Target, a DUF551 domain-containing protein from Gammaproteobacteria: MEWIKCSERLPEIRDDSVIVYFSHGSMDMVHIEDYFCDVPNGEDEHGNQLYIKPYEYRGITHWMDFPQSPTGE

Starting binder, a nanobody (VHH): QVQLQESGGGLVQAGGSLRLSCAASGSVRSRRPMTWYRQAPGKQREWVATMLPYDFTNYASSVEGRFTLSRDNAKNTVYLQMNSLKPEDTAVYYCNLERLYTDYWGQGTQVTVSS

Co-folded model of the target and the binder:
Amino acid sequence: MEWIKCSERLPEIRDDSVIVYFSHGSMDMVHIEDYFCDVPNGEDEHGNQLYIKPYEYRGITHWMDFPQSPTGE
Amino acid sequence: QVQLQESGGGLVQAGGSLRLSCAASGSVRSRRPMTWYRQAPGKQREWVATMLPYDFTNYASSVEGRFTLSRDNAKNTVYLQMNSLKPEDTAVYYCNLERLYTDYWGQGTQVTVSS
């Protein structure tokens, strides 16, 4: 298993979770949709909706899939 | 299957306060982003505020400083505290899970601010 840089590739959007690595050195489990989908956040000077993927502001730099479960799931 | 229910709307005098609630039925993760929109008659739906993971918040400039988001994870509920209300805040307010599915919208709650 290998860390994937968010700058190179993001996880496919699905109803699942991944392991993430923060730039400050910690790790967590996050649901893909919560951190890697666009969310409205701010407006430009013309009133157009701006968006962010939450992983960007939280300092998540890498992700990986979970290892396969012990039962082959 | 998540259903959203807005509540807390009503009629209030200018300068008054209301607290809106967005209660989720079903399994909703506490870090899932949640957004409030509003729509006045004859106008386009307008972004109001977003709750991001770890309870970071952002607000439309028209409401910043007057509206505050908070979350009660035990109740699967996000609140929009609206202070110093103005007639131009009059609208139907909607909460939304801005994800893959627009069907995670609430039904809306009417807020009417009289002068």

The site combined helical and strand surfaces of the target. The helices supplied the acidic pair E33 and D34, along with Y35, P54, Y57 and the basic R58, while the strands supplied V39 through E43, Q49 and I52. At the start, the binder's CDR1 lay against the acidic pair, CDR2 reached target Y57 and R58, and framework residue W47 covered target N41 to E43. Numbering is sequential along each chain and follows no antibody scheme, and all mutations were made in the binder. Every gain, loss and neutral effect below, like every structure, was computed rather than measured.

Trial 1 introduced R32K in CDR1, and predicted binding was essentially unchanged. The arginine had rested against target D34. The lysine kept that contact and formed salt bridges with target E33 and D34, but elsewhere binder L52, E98 and R99 lost packing contacts. These changes may have offset one another. The starting design remained the incumbent, the best design so far and the parent of the next trial.

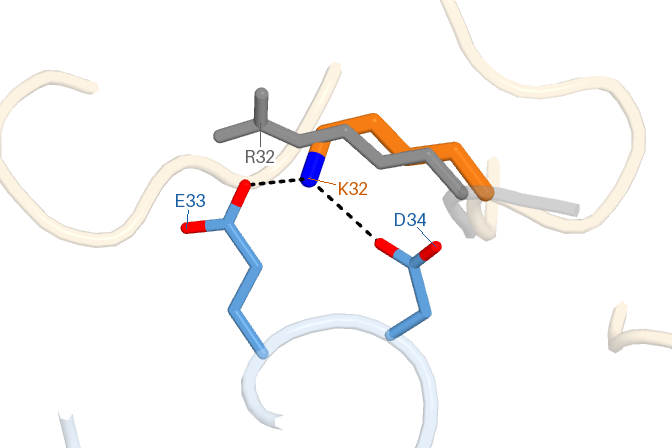
R32K beside target E33 and D34, with the old side chain in gray, the new one in orange and target residues in blue. Each close-up shows one of several predicted models, with close polar atoms joined by dashes; the description keeps to bonds found in a majority of the models.

Trial 2, E98V in CDR3, was predicted to strengthen binding. The glutamate had packed against target P40, whereas the valine only grazed target E33. Meanwhile binder R32 gained a salt bridge to that same E33 and a hydrogen bond to its backbone. Removing a negative charge near an acidic patch plausibly mattered more than any contact of the valine itself. E98V was carried forward.

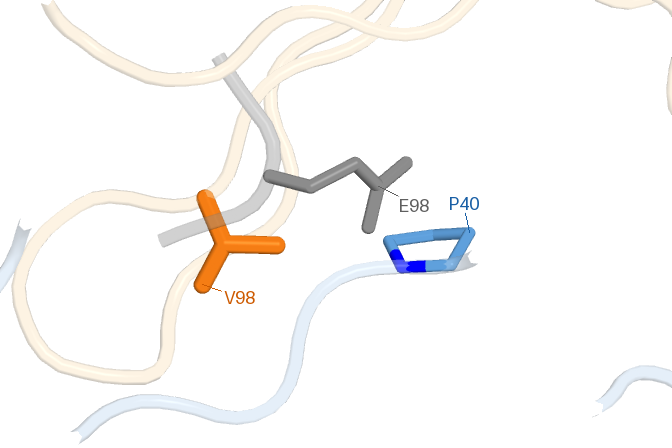
E98V, shown with target P40.

Trial 3 combined P53L/R99Y and ranked lower than the incumbent. In CDR2, the leucine kept the proline's contact with target P54 but exchanged target Y35 for D34. In CDR3, the tyrosine still touched target E33 but could not replace the arginine's salt bridges to target D15 and E33. Lost charge pairing was a possible cause, although neither mutation was tested alone. Both were dropped.

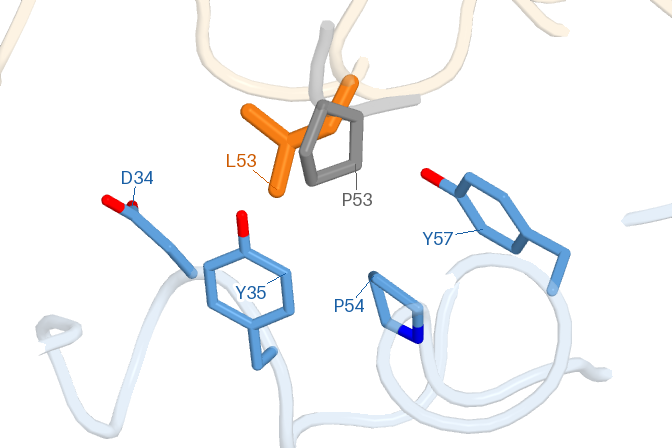
P53L among target D34, Y35, P54 and Y57.

In trial 4, P53D was expected to enhance affinity. The proline had lain against target Y35 and P54, with a backbone hydrogen bond to target Y57. The aspartate instead formed a salt bridge with target R58, suggesting that an acid suited this basic part of the site. Binder R29 also gained a hydrogen bond to target H31, though binder R32 lost some of its hold on the acidic pair. The incumbent became E98V/P53D.

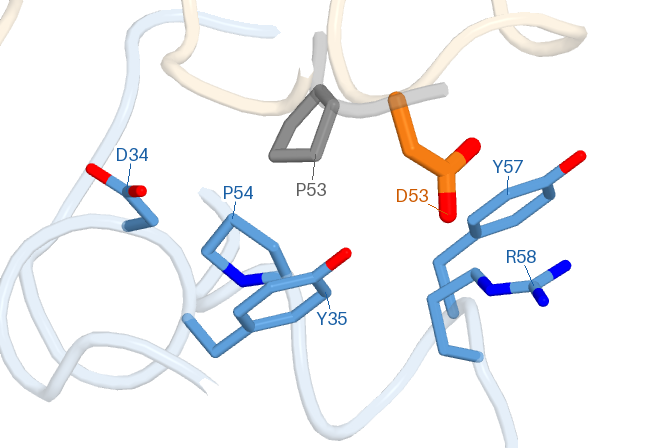
P53D with target D34, Y35, P54, Y57 and R58.

Trial 5 made F56I in CDR2, and predicted binding was reduced. The phenyl ring had spanned target N41 and Y57, but the isoleucine reached only Y57. A shorter, branched side chain apparently covered this surface less well despite being hydrophobic. Binder F56 was retained.

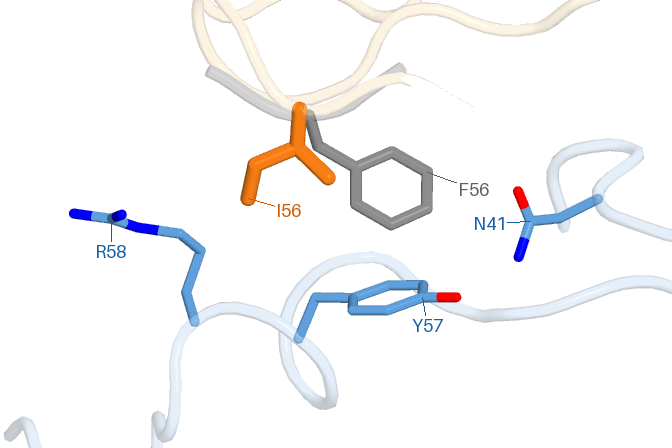
F56I near target N41, Y57 and R58.

Trial 6 paired R31S/Y54D, and the design ranked higher. In CDR1, the arginine had formed a salt bridge with target D28 and a hydrogen bond to the backbone of target M29. The serine gave these up, hydrogen-bonded to target D34 and stayed against target Y35. In CDR2, the tyrosine had no stable contact in the incumbent, while the aspartate leaned on target R58, where another negative charge may have helped. Binder framework residues Y37 and W47 also gained hydrogen bonds, to target Q49 and E43 respectively. Neither mutation could be credited separately, and both joined the incumbent.

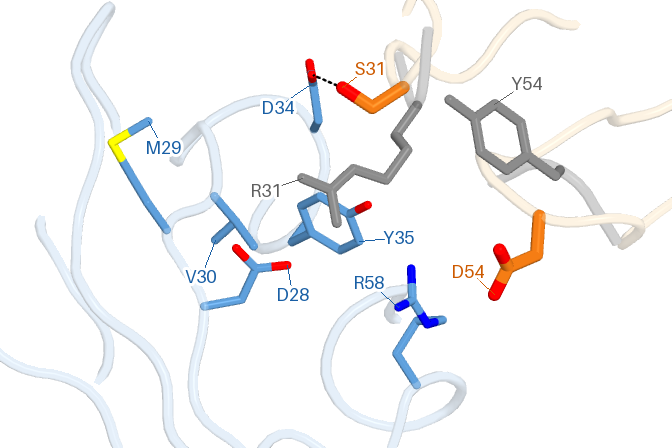
R31S/Y54D with target D28, M29, V30, D34, Y35 and R58.

Trial 7, R32H, was predicted to weaken binding. By now the arginine formed salt bridges with target E33 and D34, whereas the histidine offered a hydrogen bond and packing to D34 alone. Being shorter and mostly uncharged, histidine was probably a poorer partner for the acidic pair. The arginine stayed.

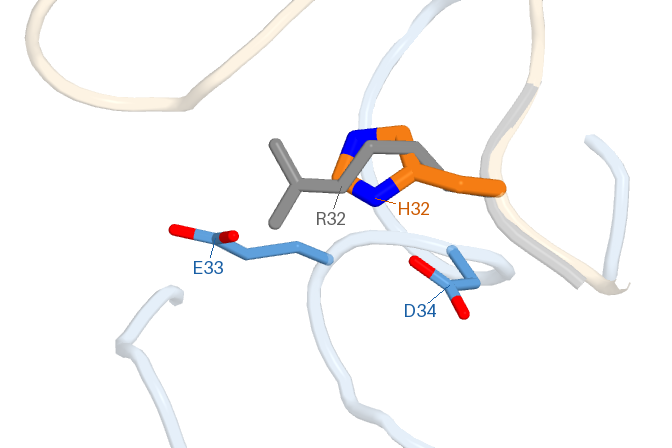
R32H next to target E33 and D34.

With D53A/D55G in trial 8, predicted binding was reduced. Binder D53 had hydrogen-bonded to target Y35 and paired with target R58, while the alanine merely touched target D34. Binder position 55 made no lasting contact as either residue. The lost polar bonds offered the simplest explanation, but added loop flexibility from glycine could not be excluded. The pair was discarded.

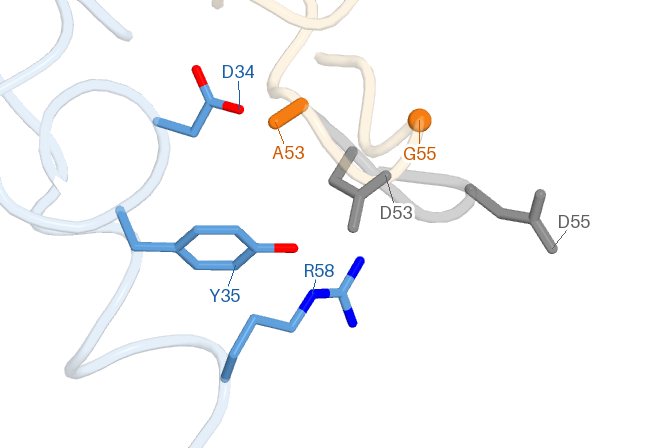
D53A/D55G with target D34, Y35 and R58.

Trial 9 tested F56Q, which ranked lower and was not kept. The ring had packed against target N41, I52 and Y57, but the glutamine made only glancing contact with Y57. Binder S31 also lost its contacts with target D34 and Y35. A flexible polar amide seemed a poor substitute on this largely nonpolar patch.

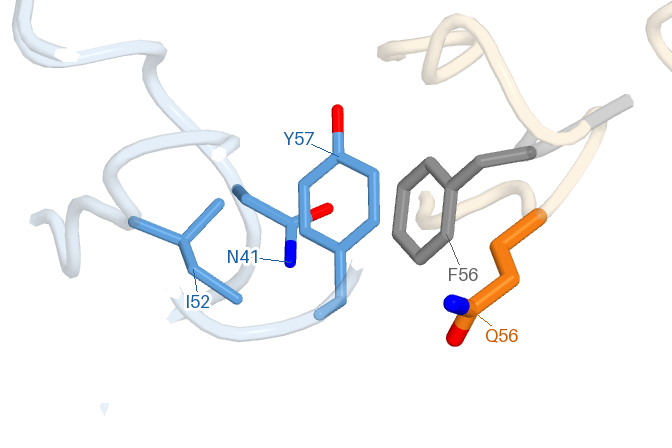
F56Q alongside target N41, I52 and Y57.

Trial 10 made D53A alone, and it was expected to reduce affinity. The alanine packed against target D34 and Y35, but the hydrogen bond to Y35 and the salt bridge to target R58 were gone. New contacts elsewhere, including a salt bridge from binder R99 to target D15, evidently did not compensate. Losing the aspartate was thus enough to lower the ranking without D55G, and it was retained.

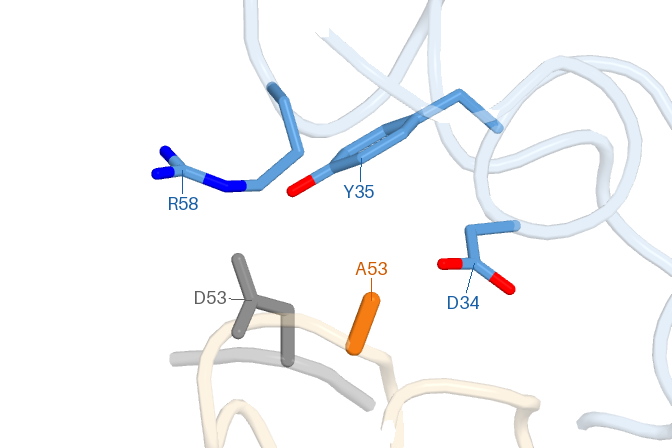
D53A near target D34, Y35 and R58.

In trial 11, P33N in CDR1 ranked lower than the incumbent. The proline had sat against target D34 and V39. The asparagine kept the V39 contact and hydrogen-bonded to the backbone of D34, but binder R29 lost its bond to target H31 and binder S31 lost its packing. The rigid proline, which was kept, may have held the loop in position for these neighbours.

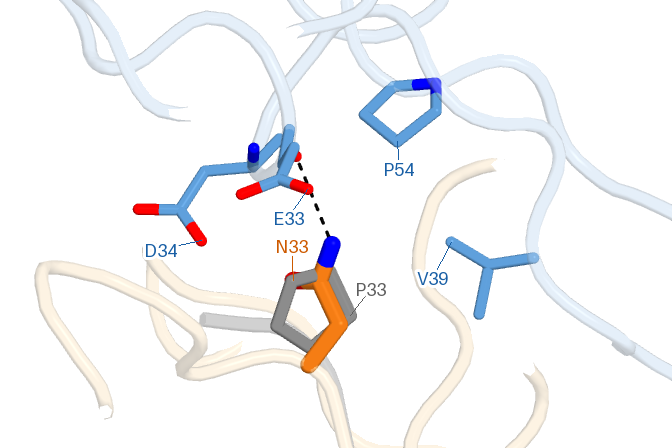
P33N with target E33, D34, V39 and P54.

Trial 12, P33M, was predicted to weaken binding greatly. The methionine touched target D34 and V39 just as the proline had, so its own contacts did not explain the drop. Binder S31, however, lost both its packing and its hydrogen bond to target D34, again suggesting that proline supported the shape of CDR1. The incumbent stood.

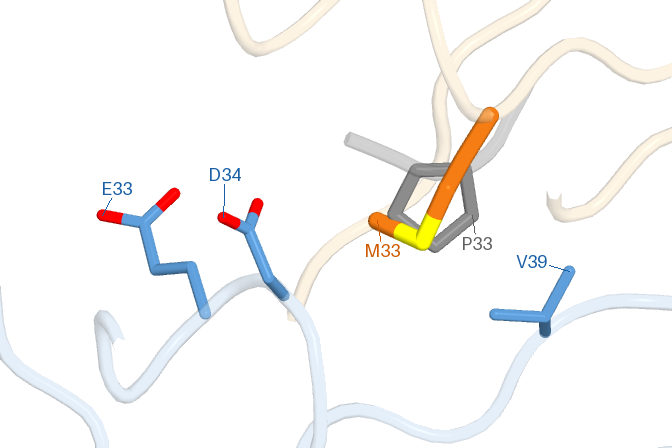
P33M beside target E33, D34 and V39.

Trial 13 introduced L52A/F56Y in CDR2 and ranked far lower. The leucine had packed against target V39 and I52, whereas the alanine contacted target Y57 instead. The tyrosine hydrogen-bonded to target N41 and stayed on Y57, but it too left target I52. The framework hydrogen bonds to target Q49 and E43 also disappeared. Lost hydrophobic packing probably outweighed the new polar contacts, though each mutation's share was unresolved. Neither was adopted.

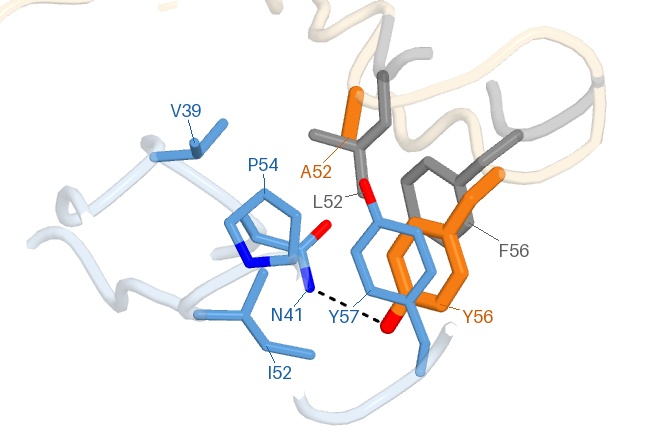
L52A/F56Y with target V39, N41, I52, P54 and Y57.

For L52S in trial 14, predicted binding was reduced. The serine formed a hydrogen bond to target Y57 but gave up the leucine's packing on target V39 and I52, and binder Y37 lost its contacts with target P40 and Q49. A small hydroxyl side chain apparently could not replace nonpolar bulk here, and the leucine remained.

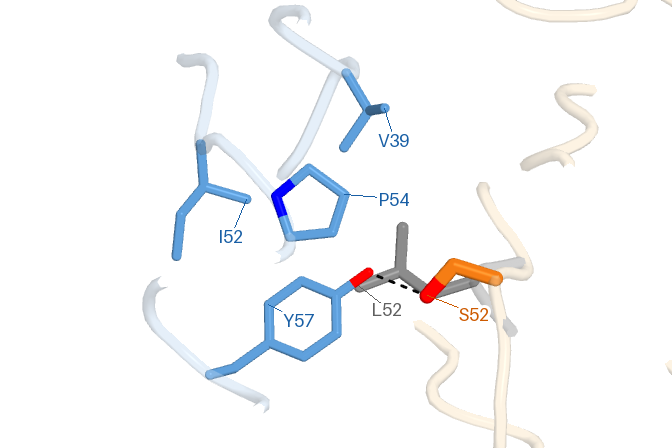
L52S among target V39, I52, P54 and Y57.

Trial 15, L52F/F56Q, was expected to reduce affinity sharply. The new phenylalanine kept the leucine's partners and added target N41 and Y57, while the glutamine had no persistent contact. Binder S31 lost its hold on target D34 and Y35. The drop exceeded that for F56Q alone, suggesting that a ring at binder position 52 was a further burden in this background despite its wider reach. Both mutations were dropped.

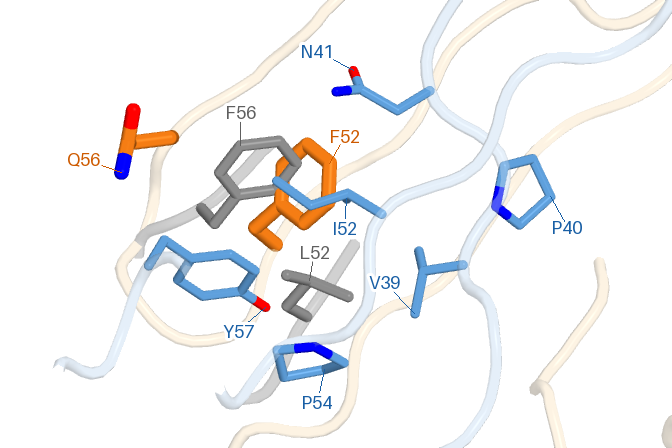
L52F/F56Q with target V39, P40, N41, I52, P54 and Y57.

Trial 16 made R32W, which ranked lower. The salt bridges to target E33 and D34 vanished, and the indole only brushed D34. Binder R29 also lost its hydrogen bond to target H31. Together with the histidine result and the neutral lysine swap in the starting design, this pointed to positive charge as the useful property. The arginine was kept.

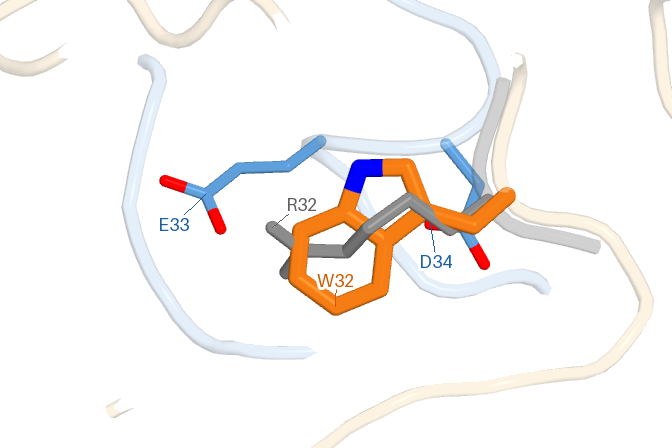
R32W beside target E33 and D34.

In trial 17, F56W was predicted to weaken binding. The tryptophan packed against target N41, I52 and Y57, the same partners as the phenylalanine, so the contacts did not account for the result. The larger ring may simply have fitted less comfortably. The incumbent was unaltered.

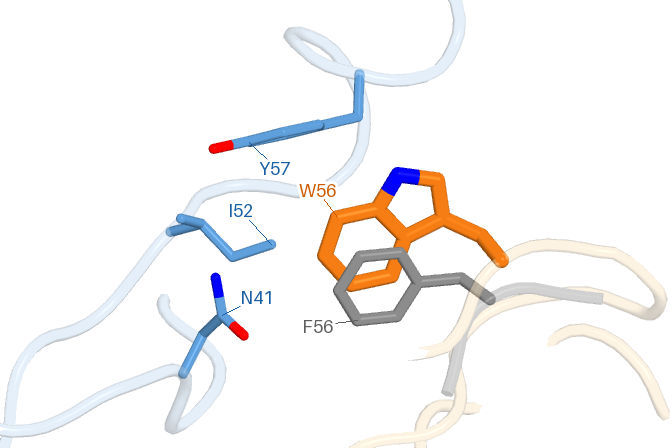
F56W with target N41, I52 and Y57.

Trial 18 placed Y101P in CDR3 and left predicted binding about the same. Neither residue made a consistent contact with the target, as would be expected of a position outside the working interface. The mutation was not carried forward.

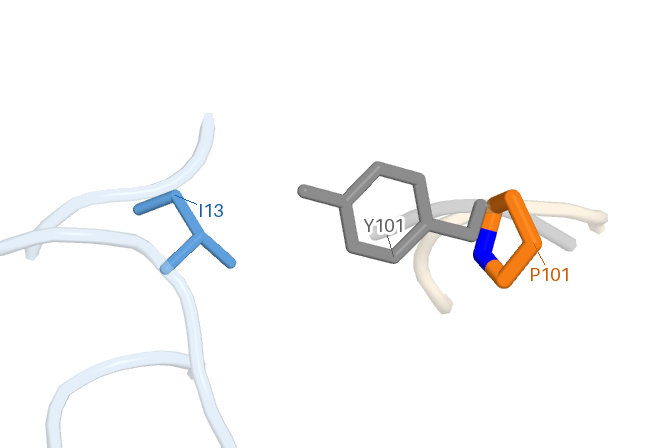
Y101P, shown with target I13.

Trial 19 combined S31Y/L52H, and predicted binding was greatly reduced. The tyrosine preserved the serine's contacts with target D34 and Y35 and added a backbone hydrogen bond to target R58. The histidine left target I52 but formed hydrogen bonds involving target P40, N41, Y57 and R58. Elsewhere, binder R29, P33 and Y37 lost contacts. Burying a polar ring or crowding CDR1 may have cost more than the new bonds returned, but the two mutations were not separated. Neither was kept.

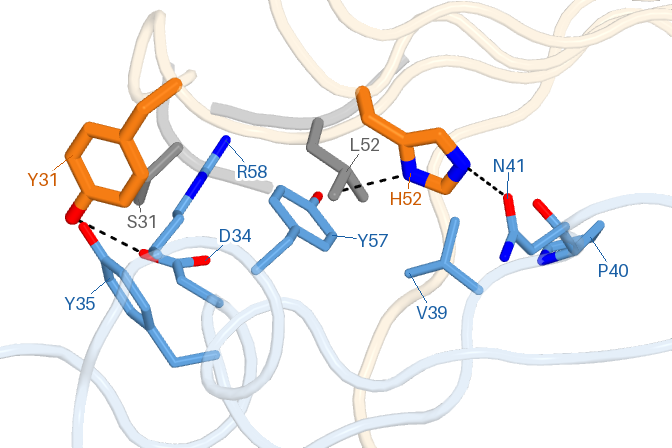
S31Y/L52H with target D34, Y35, V39, P40, N41, Y57 and R58.

The best design overall was the incumbent from trial 6, carrying R31S/P53D/Y54D/E98V. It ranked far higher than the start, and its interface was predicted with confidence.

Final sequence: QVQLQESGGGLVQAGGSLRLSCAASGSVRSSRPMTWYRQAPGKQREWVATMLDDDFTNYASSVEGRFTLSRDNAKNTVYLQMNSLKPEDTAVYYCNLVRLYTDYWGQGTQVTVSS

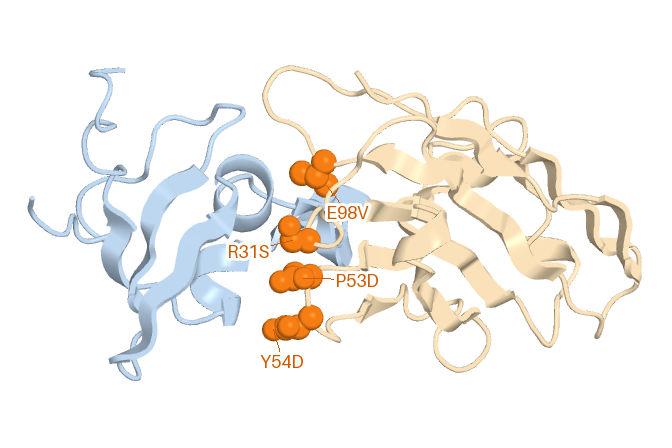
The whole final complex, with the target in pale blue, the binder in pale orange and side chains that differ from the start as orange spheres.

Against this target, the predictions favored matching charge to each part of the site. Target E33 and D34 were best met by a positive side chain at binder position 32, with binder R29 alongside and valine in place of glutamate at binder position 98. Target R58 and Y35 favored aspartate at binder position 53. A small serine at binder position 31 and a further aspartate at 54 were favored as a pair.

Between the charged regions, the predictions favored closely fitted nonpolar residues: binder P33 on target D34 and V39, binder L52 on target V39 and I52, and binder F56 on target N41, I52 and Y57. Binder T35, Y37, W47, T50 and N58 lined the target strands in the model, though none was varied. The changes to avoid, by these predictions, were removing the charge at binder position 32 or 53, replacing the proline at 33, and making 52 or 56 smaller, larger or more polar, even when the replacement offered extra hydrogen bonds.